Nanobody substitutions against nitrogen fixation protein NifHD

The target is nitrogen fixation protein NifHD from Thermodesulfobacteriales, or possibly one domain of it.

Target sequence: MSKLCEIMAIVRPNKMLATKKALAEIGLPSFTAFPCFGRGRQAGRVGEISYPISPEVIEKAKDMGPTFIPKRIILAVVPEAMVEKVVQTIIKVNQTGQHGDGKIFVLPVEESYRVRTGEKNLEALF

Starting nanobody sequence: DVQLQASGGGSVQAGGSLRLSCVASQNISRFFAMGWYRQVPGSQRERVALIYGGGTDYAGSVEGRFTISRDNAKNSIYLQMNNLKPEDSAVYYCRAISGRDYWGQGTQVTVSS

The predicted pose of the binder on its target:
């Protein structure tokens, strides 16, 4: 049986449009994305935000101890054989060489289910 | 739009072989995966084999007997079916998987005892 893996990519919000386009170009059937805040070694980069953020959010970011900055999480589940292609696609689009480019985690998926039909594993993905 | 044309079905005796072909109207390197599914009347369509850029996947019932392959230059995938059993009798469908789903017309495979 093919092993399934979850790809969890943490990327800059202003790179999401390009990332979505690149993943569509390799035919990735679906993925989920949602906002989060990241804490890292770099100073906050409020200016890297490509969409409006309320003044209250900006002010809270300045008051936090270690800097927290907006990020996006992308989740996709794929067969193990496709992991390298998806990972390299995300790296190519998001890599600038600077701190804050993000991280990608590859996690095993024991089982996957489609809620509508109860289909499992590969059938649940496609 | 993408069109998939499946062919190569037919009737054979148990133990025989058939080779299915599926020709795409577009460059198949753009798909995430392609593969073969089969359906018996009154049952759900089931996966037989998938091929990705980095590997293949087979249903347990056909592993070791069936081989999926791809020829990008001919925009085609193939299913070599060896040691056929009556249980393999079905309509076989070609599928291409990307952001959209594409299905070919079925080709009938009939395996007699």

The structures and binding outcomes described here are all computed predictions, with no experimental measurement behind them.

1. Phenylalanine in place of Leu50, in the binder's CDR2, brings a predicted loss in complex formation. Either side chain rests against target Leu122 and Phe126, so the contacts do not explain the loss, although the larger, rigid ring may fit less comfortably. The starting design remains the parent sequence.

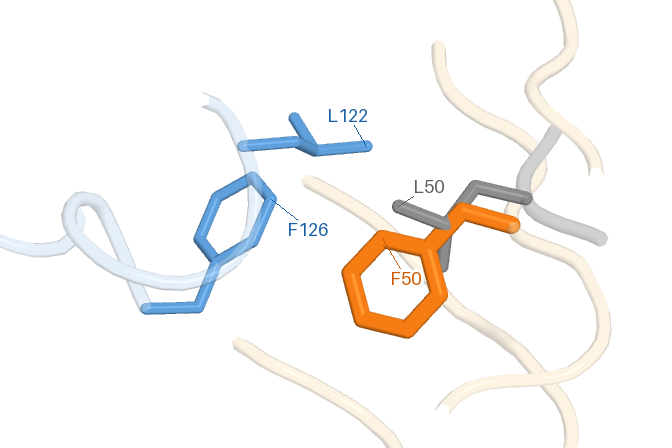
Phenylalanine in place of Leu50 beside target Leu122 and Phe126, with the old side chain gray, the new one orange and target residues blue. In every panel, a dashed line is a polar contact in that particular model; a bond that most other predictions lack is treated as absent in the text.

2. According to the structural model, leucine in place of Ile28 in CDR1, with alanine in place of Gly99 in CDR3, increases binding. Binder position 28 has no stable contact before or after, and position 99 still only grazes target Gly27, Leu28 and Pro29. Alanine may stiffen its loop, but neither substitution can be credited alone. Both enter the parent sequence.

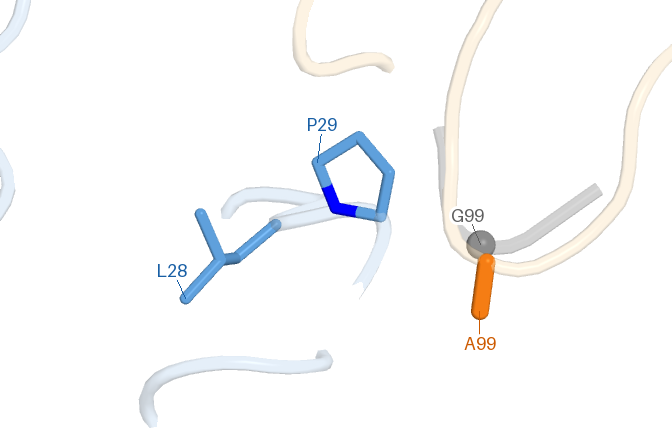
Alanine in place of Gly99, near target Leu28 and Pro29.

3. With phenylalanine in place of Leu50 and lysine in place of Tyr52, both in CDR2, the predicted interaction is greatly weakened. In the parent, Leu50 meets target Leu122 and Phe126 while Tyr52 covers Pro79 and Met82; the variant cannot be placed reliably. Phenylalanine alone costs less, suggesting that a charge facing this nonpolar patch adds to the damage.

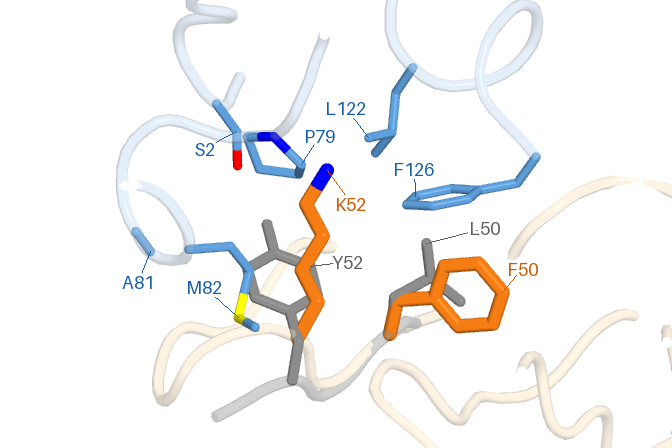
Lysine in place of Tyr52 and phenylalanine in place of Leu50, overlaid on the parent's pose near target Pro79, Met82, Leu122 and Phe126.

4. Leucine in place of Phe32, in CDR1, brings a large loss in modelled complex formation. The phenyl ring nestles among target Gly27, Leu28, Pro29, Val78, Met82, Val86 and Phe126, and without it no dependable complex emerges. Leucine is also hydrophobic, but probably lacks the size and flat shape to fill this pocket.

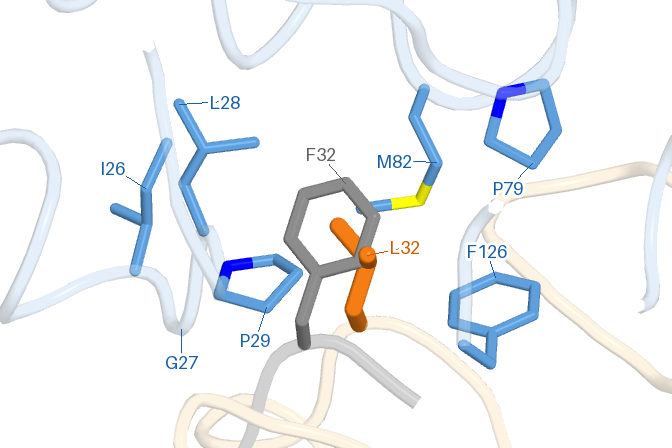
Leucine in place of Phe32, among target Gly27, Leu28, Pro29, Met82 and Phe126.

5. In the model, lysine in place of Arg30 in CDR1, with arginine in place of Leu50, decreases binding. Position 30 stays peripheral, brushing target Gly27. Arg50 trades packing against target Leu122 and Phe126 for hydrogen bonds to the backbone of Leu122 and Leu125. Meanwhile, binder Asp57 loses its hydrogen bonds to target Ser2, and binder Arg95 leaves Phe126. These losses seem to outweigh the new bonds.

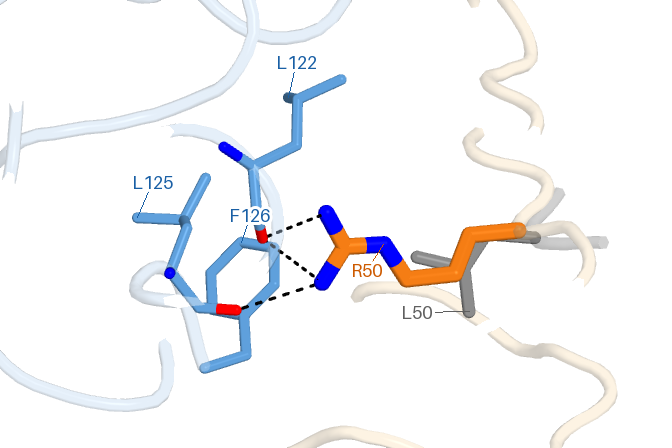
Arginine in place of Leu50, beside target Leu122, Leu125 and Phe126.

6. With glutamate in place of Gly53, in CDR2, the predicted interaction is strengthened. Glycine scarcely reaches target Met82, whereas glutamate lies against target Lys85 and forms a salt bridge with it. Pairing opposite charges at the rim of the hydrophobic patch is the likely benefit. Glu53 joins the parent sequence.

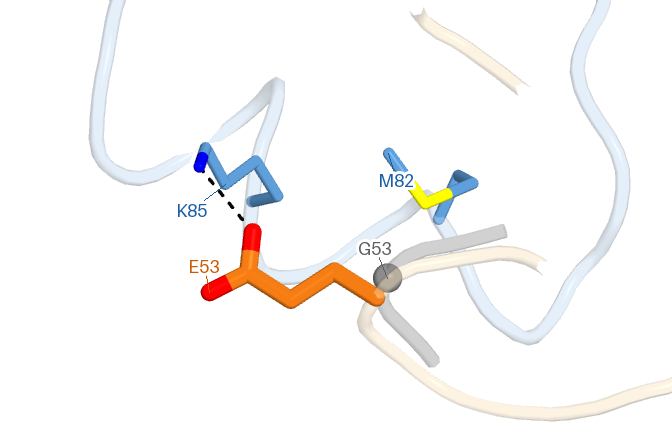
Glutamate in place of Gly53, near target Met82 and Lys85.

7. Leucine in place of Phe32, with arginine in place of Ala99, brings a large predicted loss in complex formation. The ring in the target's pocket and the small side chain near target Pro29 are both gone, and the binder's placement becomes uncertain. Leucine at 32 does this alone, so little can be learned about the arginine.

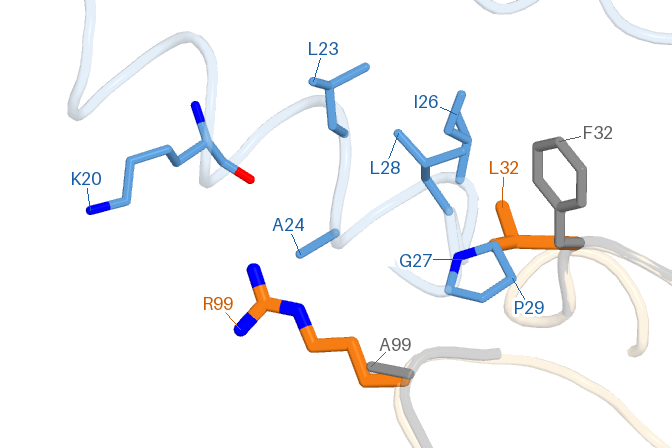
Leucine in place of Phe32 and arginine in place of Ala99, overlaid on the parent's pose near target Ala24, Gly27, Leu28 and Pro29.

8. According to the model, valine in place of Phe32 sharply decreases binding. No credible arrangement replaces the ring's contacts with target Leu28, Val78, Met82 and their neighbors. Valine is shorter even than leucine, supporting the inference that hydrophobicity without enough reach cannot satisfy this pocket.

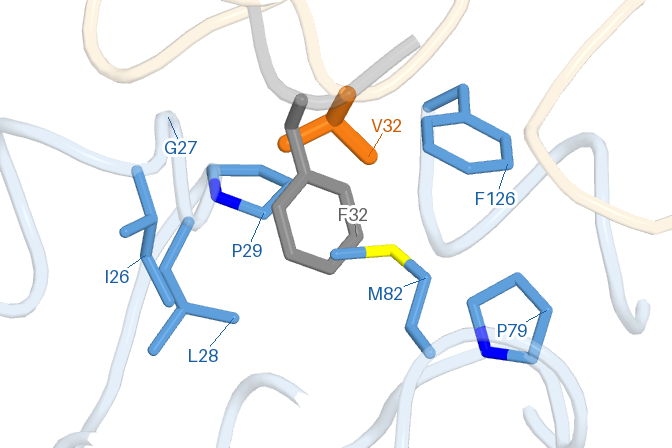
Valine in place of Phe32, among target Leu28, Pro29, Met82 and Phe126.

9. With histidine in place of Tyr52 and glutamine in place of Gly54, both in CDR2, the computed interaction is much weaker. The parent's Tyr52 lies across target Pro79, Met82 and Phe126, and Gly54 skims Ala81 and Met82. The variant has no well-defined binding mode. Histidine's smaller, more polar ring may cover the patch poorly, though glutamine could also contribute.

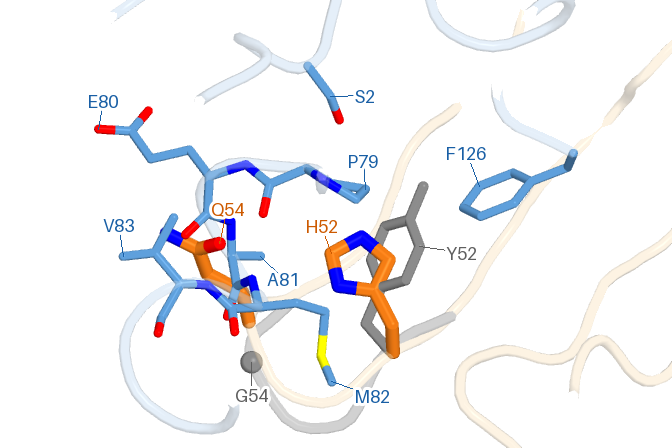
Histidine in place of Tyr52 and glutamine in place of Gly54, overlaid on the parent's pose near target Pro79, Ala81, Met82 and Phe126.

10. Tryptophan in place of both Ser29 in CDR1 and Ala99 in CDR3 brings a large predicted loss in complex formation. The original small residues lightly touch the target stretch from Glu25 to Pro29. Two bulky indoles may crowd this edge, but the modelled complex is too uncertain to show whether either does.

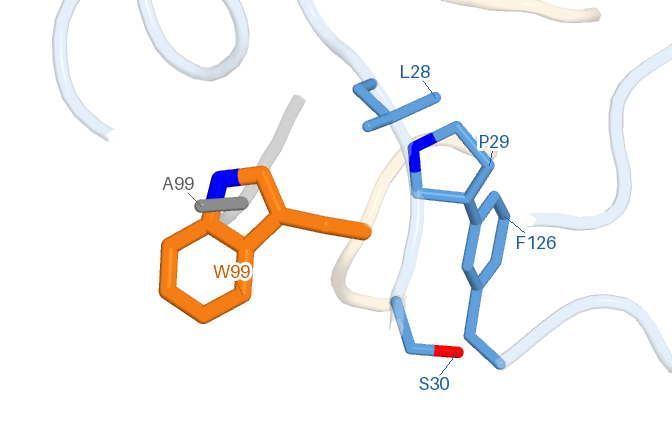
Tryptophan in place of Ala99, near target Leu28, Pro29, Ser30 and Phe126.

11. In the model, arginine in place of Tyr52, with lysine in place of Gly54, decreases binding. The binder docks differently, and Arg52 keeps target Phe126 but gives up Pro79 and Met82. Position 54 leaves target Ala81 and Met82 to form a backbone-to-backbone hydrogen bond with Phe126, bringing the lysine close to target Arg114. Lost packing and charge repulsion are both plausible costs.

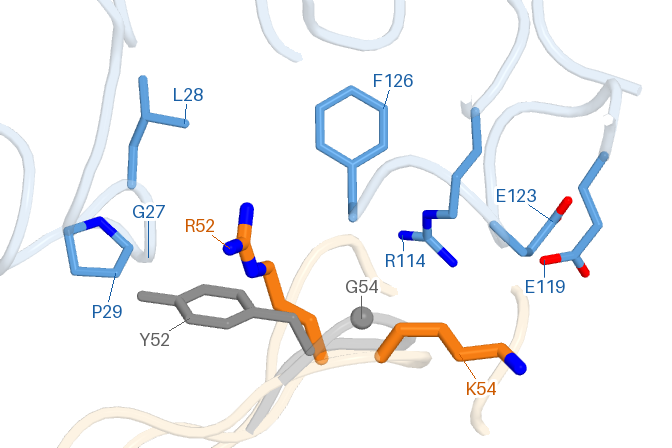
Arginine in place of Tyr52 and lysine in place of Gly54, with the parent overlaid on the new pose near target Arg114 and Phe126.

12. With aspartate in place of Phe31 in CDR1 and phenylalanine in place of Ser98 in CDR3, the predicted interaction is greatly weakened. In the parent, binder Phe31 brushes target Ile26 and Gly27, and Ser98 sits against Gly27. The variant finds no trustworthy fit. A ring may be too large at 98, or aspartate may be repelled by target Glu25; the effects cannot be separated.

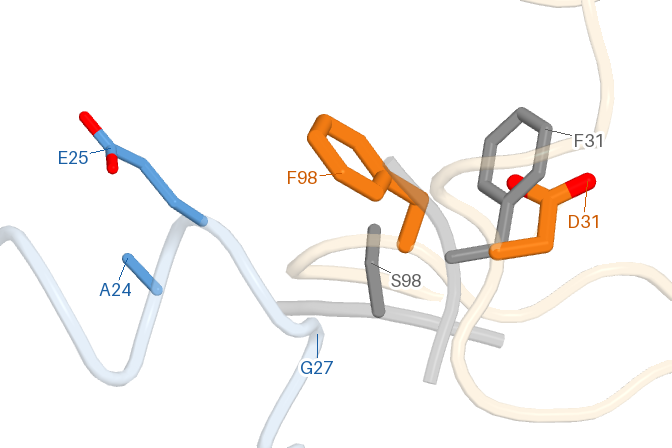
Phenylalanine in place of Ser98 and aspartate in place of binder Phe31, near target Ala24, Glu25 and Gly27.

13. Glutamine in place of Tyr52 brings a large loss in computed complex formation. Without the ring spanning target Pro79, Met82 and Phe126, the binder's position is unresolved. This single substitution isolates the tyrosine's importance, and suggests that a flexible polar amide cannot replace a broad aromatic face.

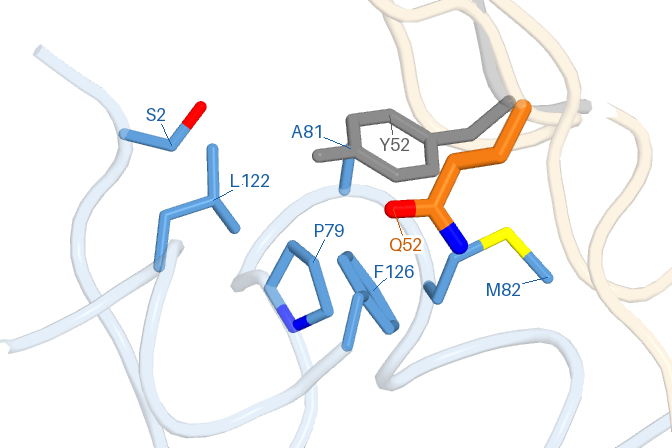
Glutamine in place of Tyr52, overlaid on the parent's pose near target Pro79, Met82 and Phe126.

14. According to the model, glutamate in place of Gly55 in CDR2, with tyrosine in place of Ala99, strongly decreases binding. Gly55 just reaches target Ala81, and Ala99 skirts target Gly27 to Pro29. The variant yields no reliable contacts to compare. Lost glycine flexibility or added bulk at 99 could be responsible.

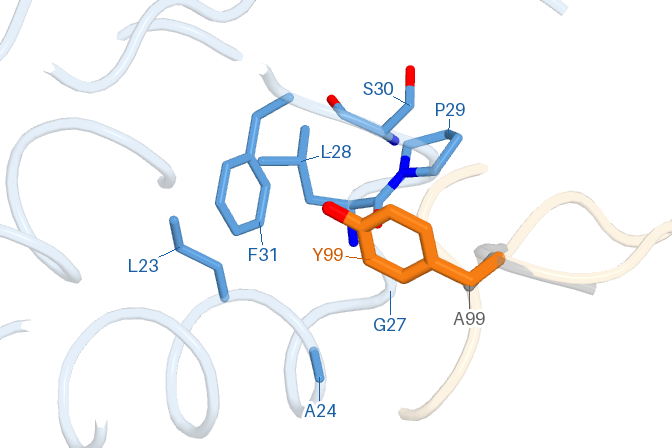
Tyrosine in place of Ala99, overlaid on the parent's pose near target Ala24, Gly27, Leu28 and Pro29.

15. With serine in place of Gly54 and glutamate in place of Ala99, the predicted interaction is strengthened. Serine keeps the same faint contact with target Ala81 and Met82, while Glu99 now rests on Ala24 in a target helix. Binder Leu50 loses its contact with target Leu122. Glutamate's longer reach may help, but neither substitution is tested alone. Both pass into the parent sequence.

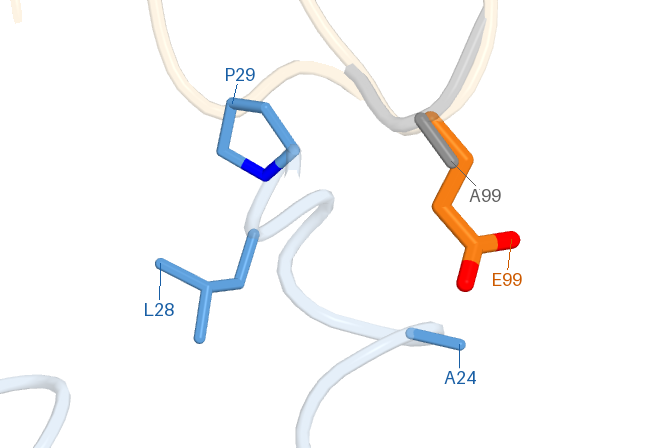
Glutamate in place of Ala99, near target Ala24, Leu28 and Pro29.

16. Aspartate in place of Ser54 brings a predicted loss in complex formation. The residue still grazes target Ala81 but no longer Met82, and binder Arg47 gains contact with target Met1. These small shifts do not readily explain the result; a carboxylate without a positive partner may be costly here. Ser54 is retained.

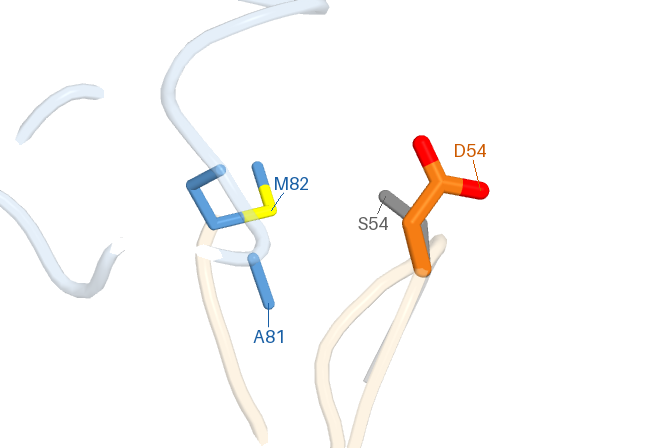
Aspartate in place of Ser54, beside target Ala81 and Met82.

17. In the model, tryptophan in place of Leu50, with threonine in place of Ser98, greatly decreases binding. Trp50 reaches target Leu122 as well as Phe126, but Thr98 only skims Gly27 and Pro29, where serine sits firmly on Gly27. Binder Tyr52 also loses target Phe126, and binder Ile97 loses Pro29. The added bulk appears to displace neighboring contacts.

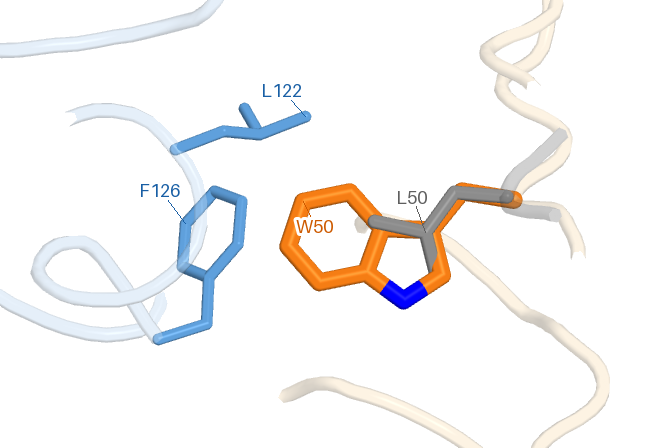
Tryptophan in place of Leu50, beside target Leu122 and Phe126.

18. With threonine in place of Ile97, in CDR3, the modelled interaction is weakened. Threonine still meets target Pro29 and Phe126, and binder Ala33 and Glu53 gain contacts with target Phe126 and Met82, respectively. The contacts alone do not account for the decline, but a smaller, hydroxyl-bearing side chain probably suits this nonpolar surface less well.

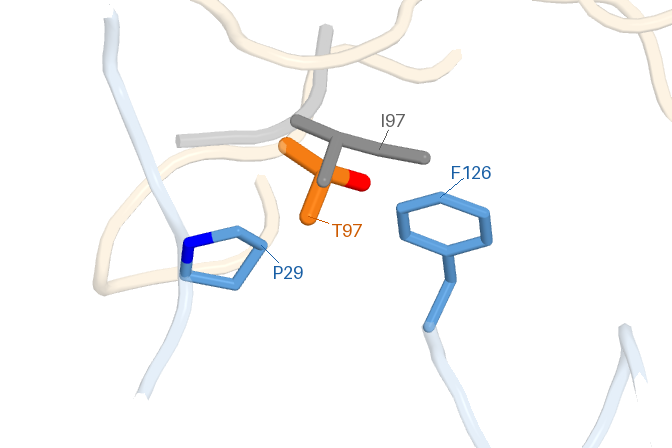
Threonine in place of Ile97, beside target Pro29 and Phe126.

19. Histidine in place of Phe32, with tyrosine in place of Arg95 in CDR3, brings a large predicted loss in complex formation. Both original residues touch target Phe126, with Phe32 also filling the pocket, and the variant cannot be docked convincingly. Burying polar histidine is a likely penalty, consistent with the other losses at 32, while tyrosine's share is unknown.

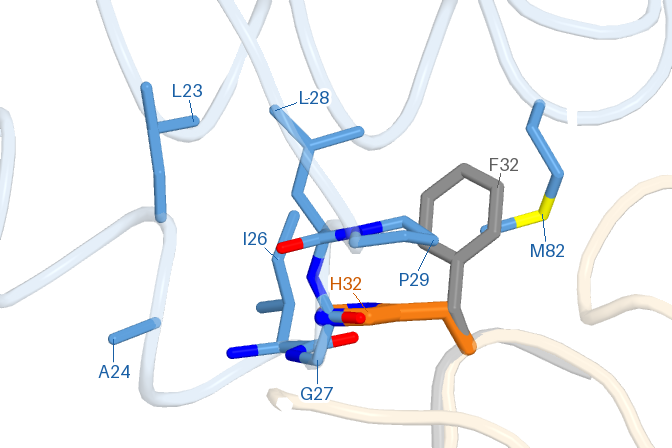
Histidine in place of Phe32, overlaid on the parent's pose near target Gly27, Leu28, Pro29 and Met82.

The best design is variant 15, which has a confidently modelled interface and is predicted to bind far better than the starting nanobody. It carries leucine in place of Ile28, glutamate in place of Gly53, serine in place of Gly54 and glutamate in place of Gly99.

Final sequence: DVQLQASGGGSVQAGGSLRLSCVASQNLSRFFAMGWYRQVPGSQRERVALIYESGTDYAGSVEGRFTISRDNAKNSIYLQMNNLKPEDSAVYYCRAISERDYWGQGTQVTVSS

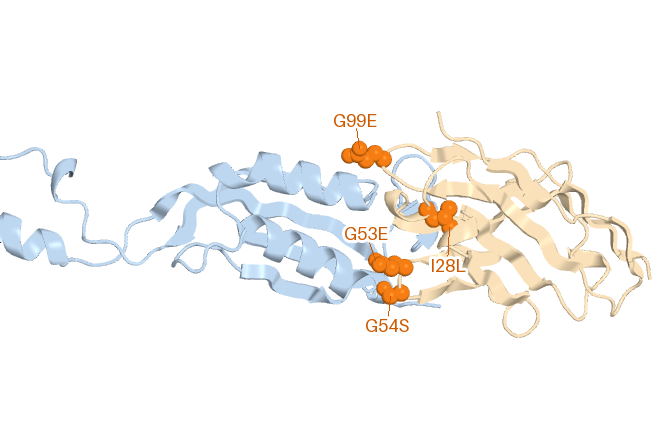
The whole final complex, with the target pale blue, the binder pale orange and side chains that differ from the start as orange spheres.

The predictions favor a binder that covers the target's hydrophobic patch with two aromatic side chains: Phe32 in the pocket lined by target Leu28, Pro29, Val78, Met82, Val86 and Phe126, and Tyr52 across target Pro79, Met82 and Phe126. Medium-sized aliphatic residues, Leu50 and Ile97, flank target Phe126, which binder Arg95 also touches.

Around this core, the predictions favor polar side chains with a partner in reach. The clearest gain is Glu53 pairing with target Lys85. Ser54 and Glu99 are supported only as a pair, as are the earlier binder Leu28 and Ala99. The best design also keeps a salt bridge from framework Arg47 to target Glu123 and a hydrogen bond from Asp57 to target Ser2, though neither binder position is varied.

The predictions disfavor smaller or more polar residues at binder positions 32 and 97, replacing the tyrosine at 52, aromatic or positively charged residues at 50, and aspartate at 54. Enlarging Ser98 or putting a large ring at 99 also looks risky, although that evidence comes only from paired substitutions.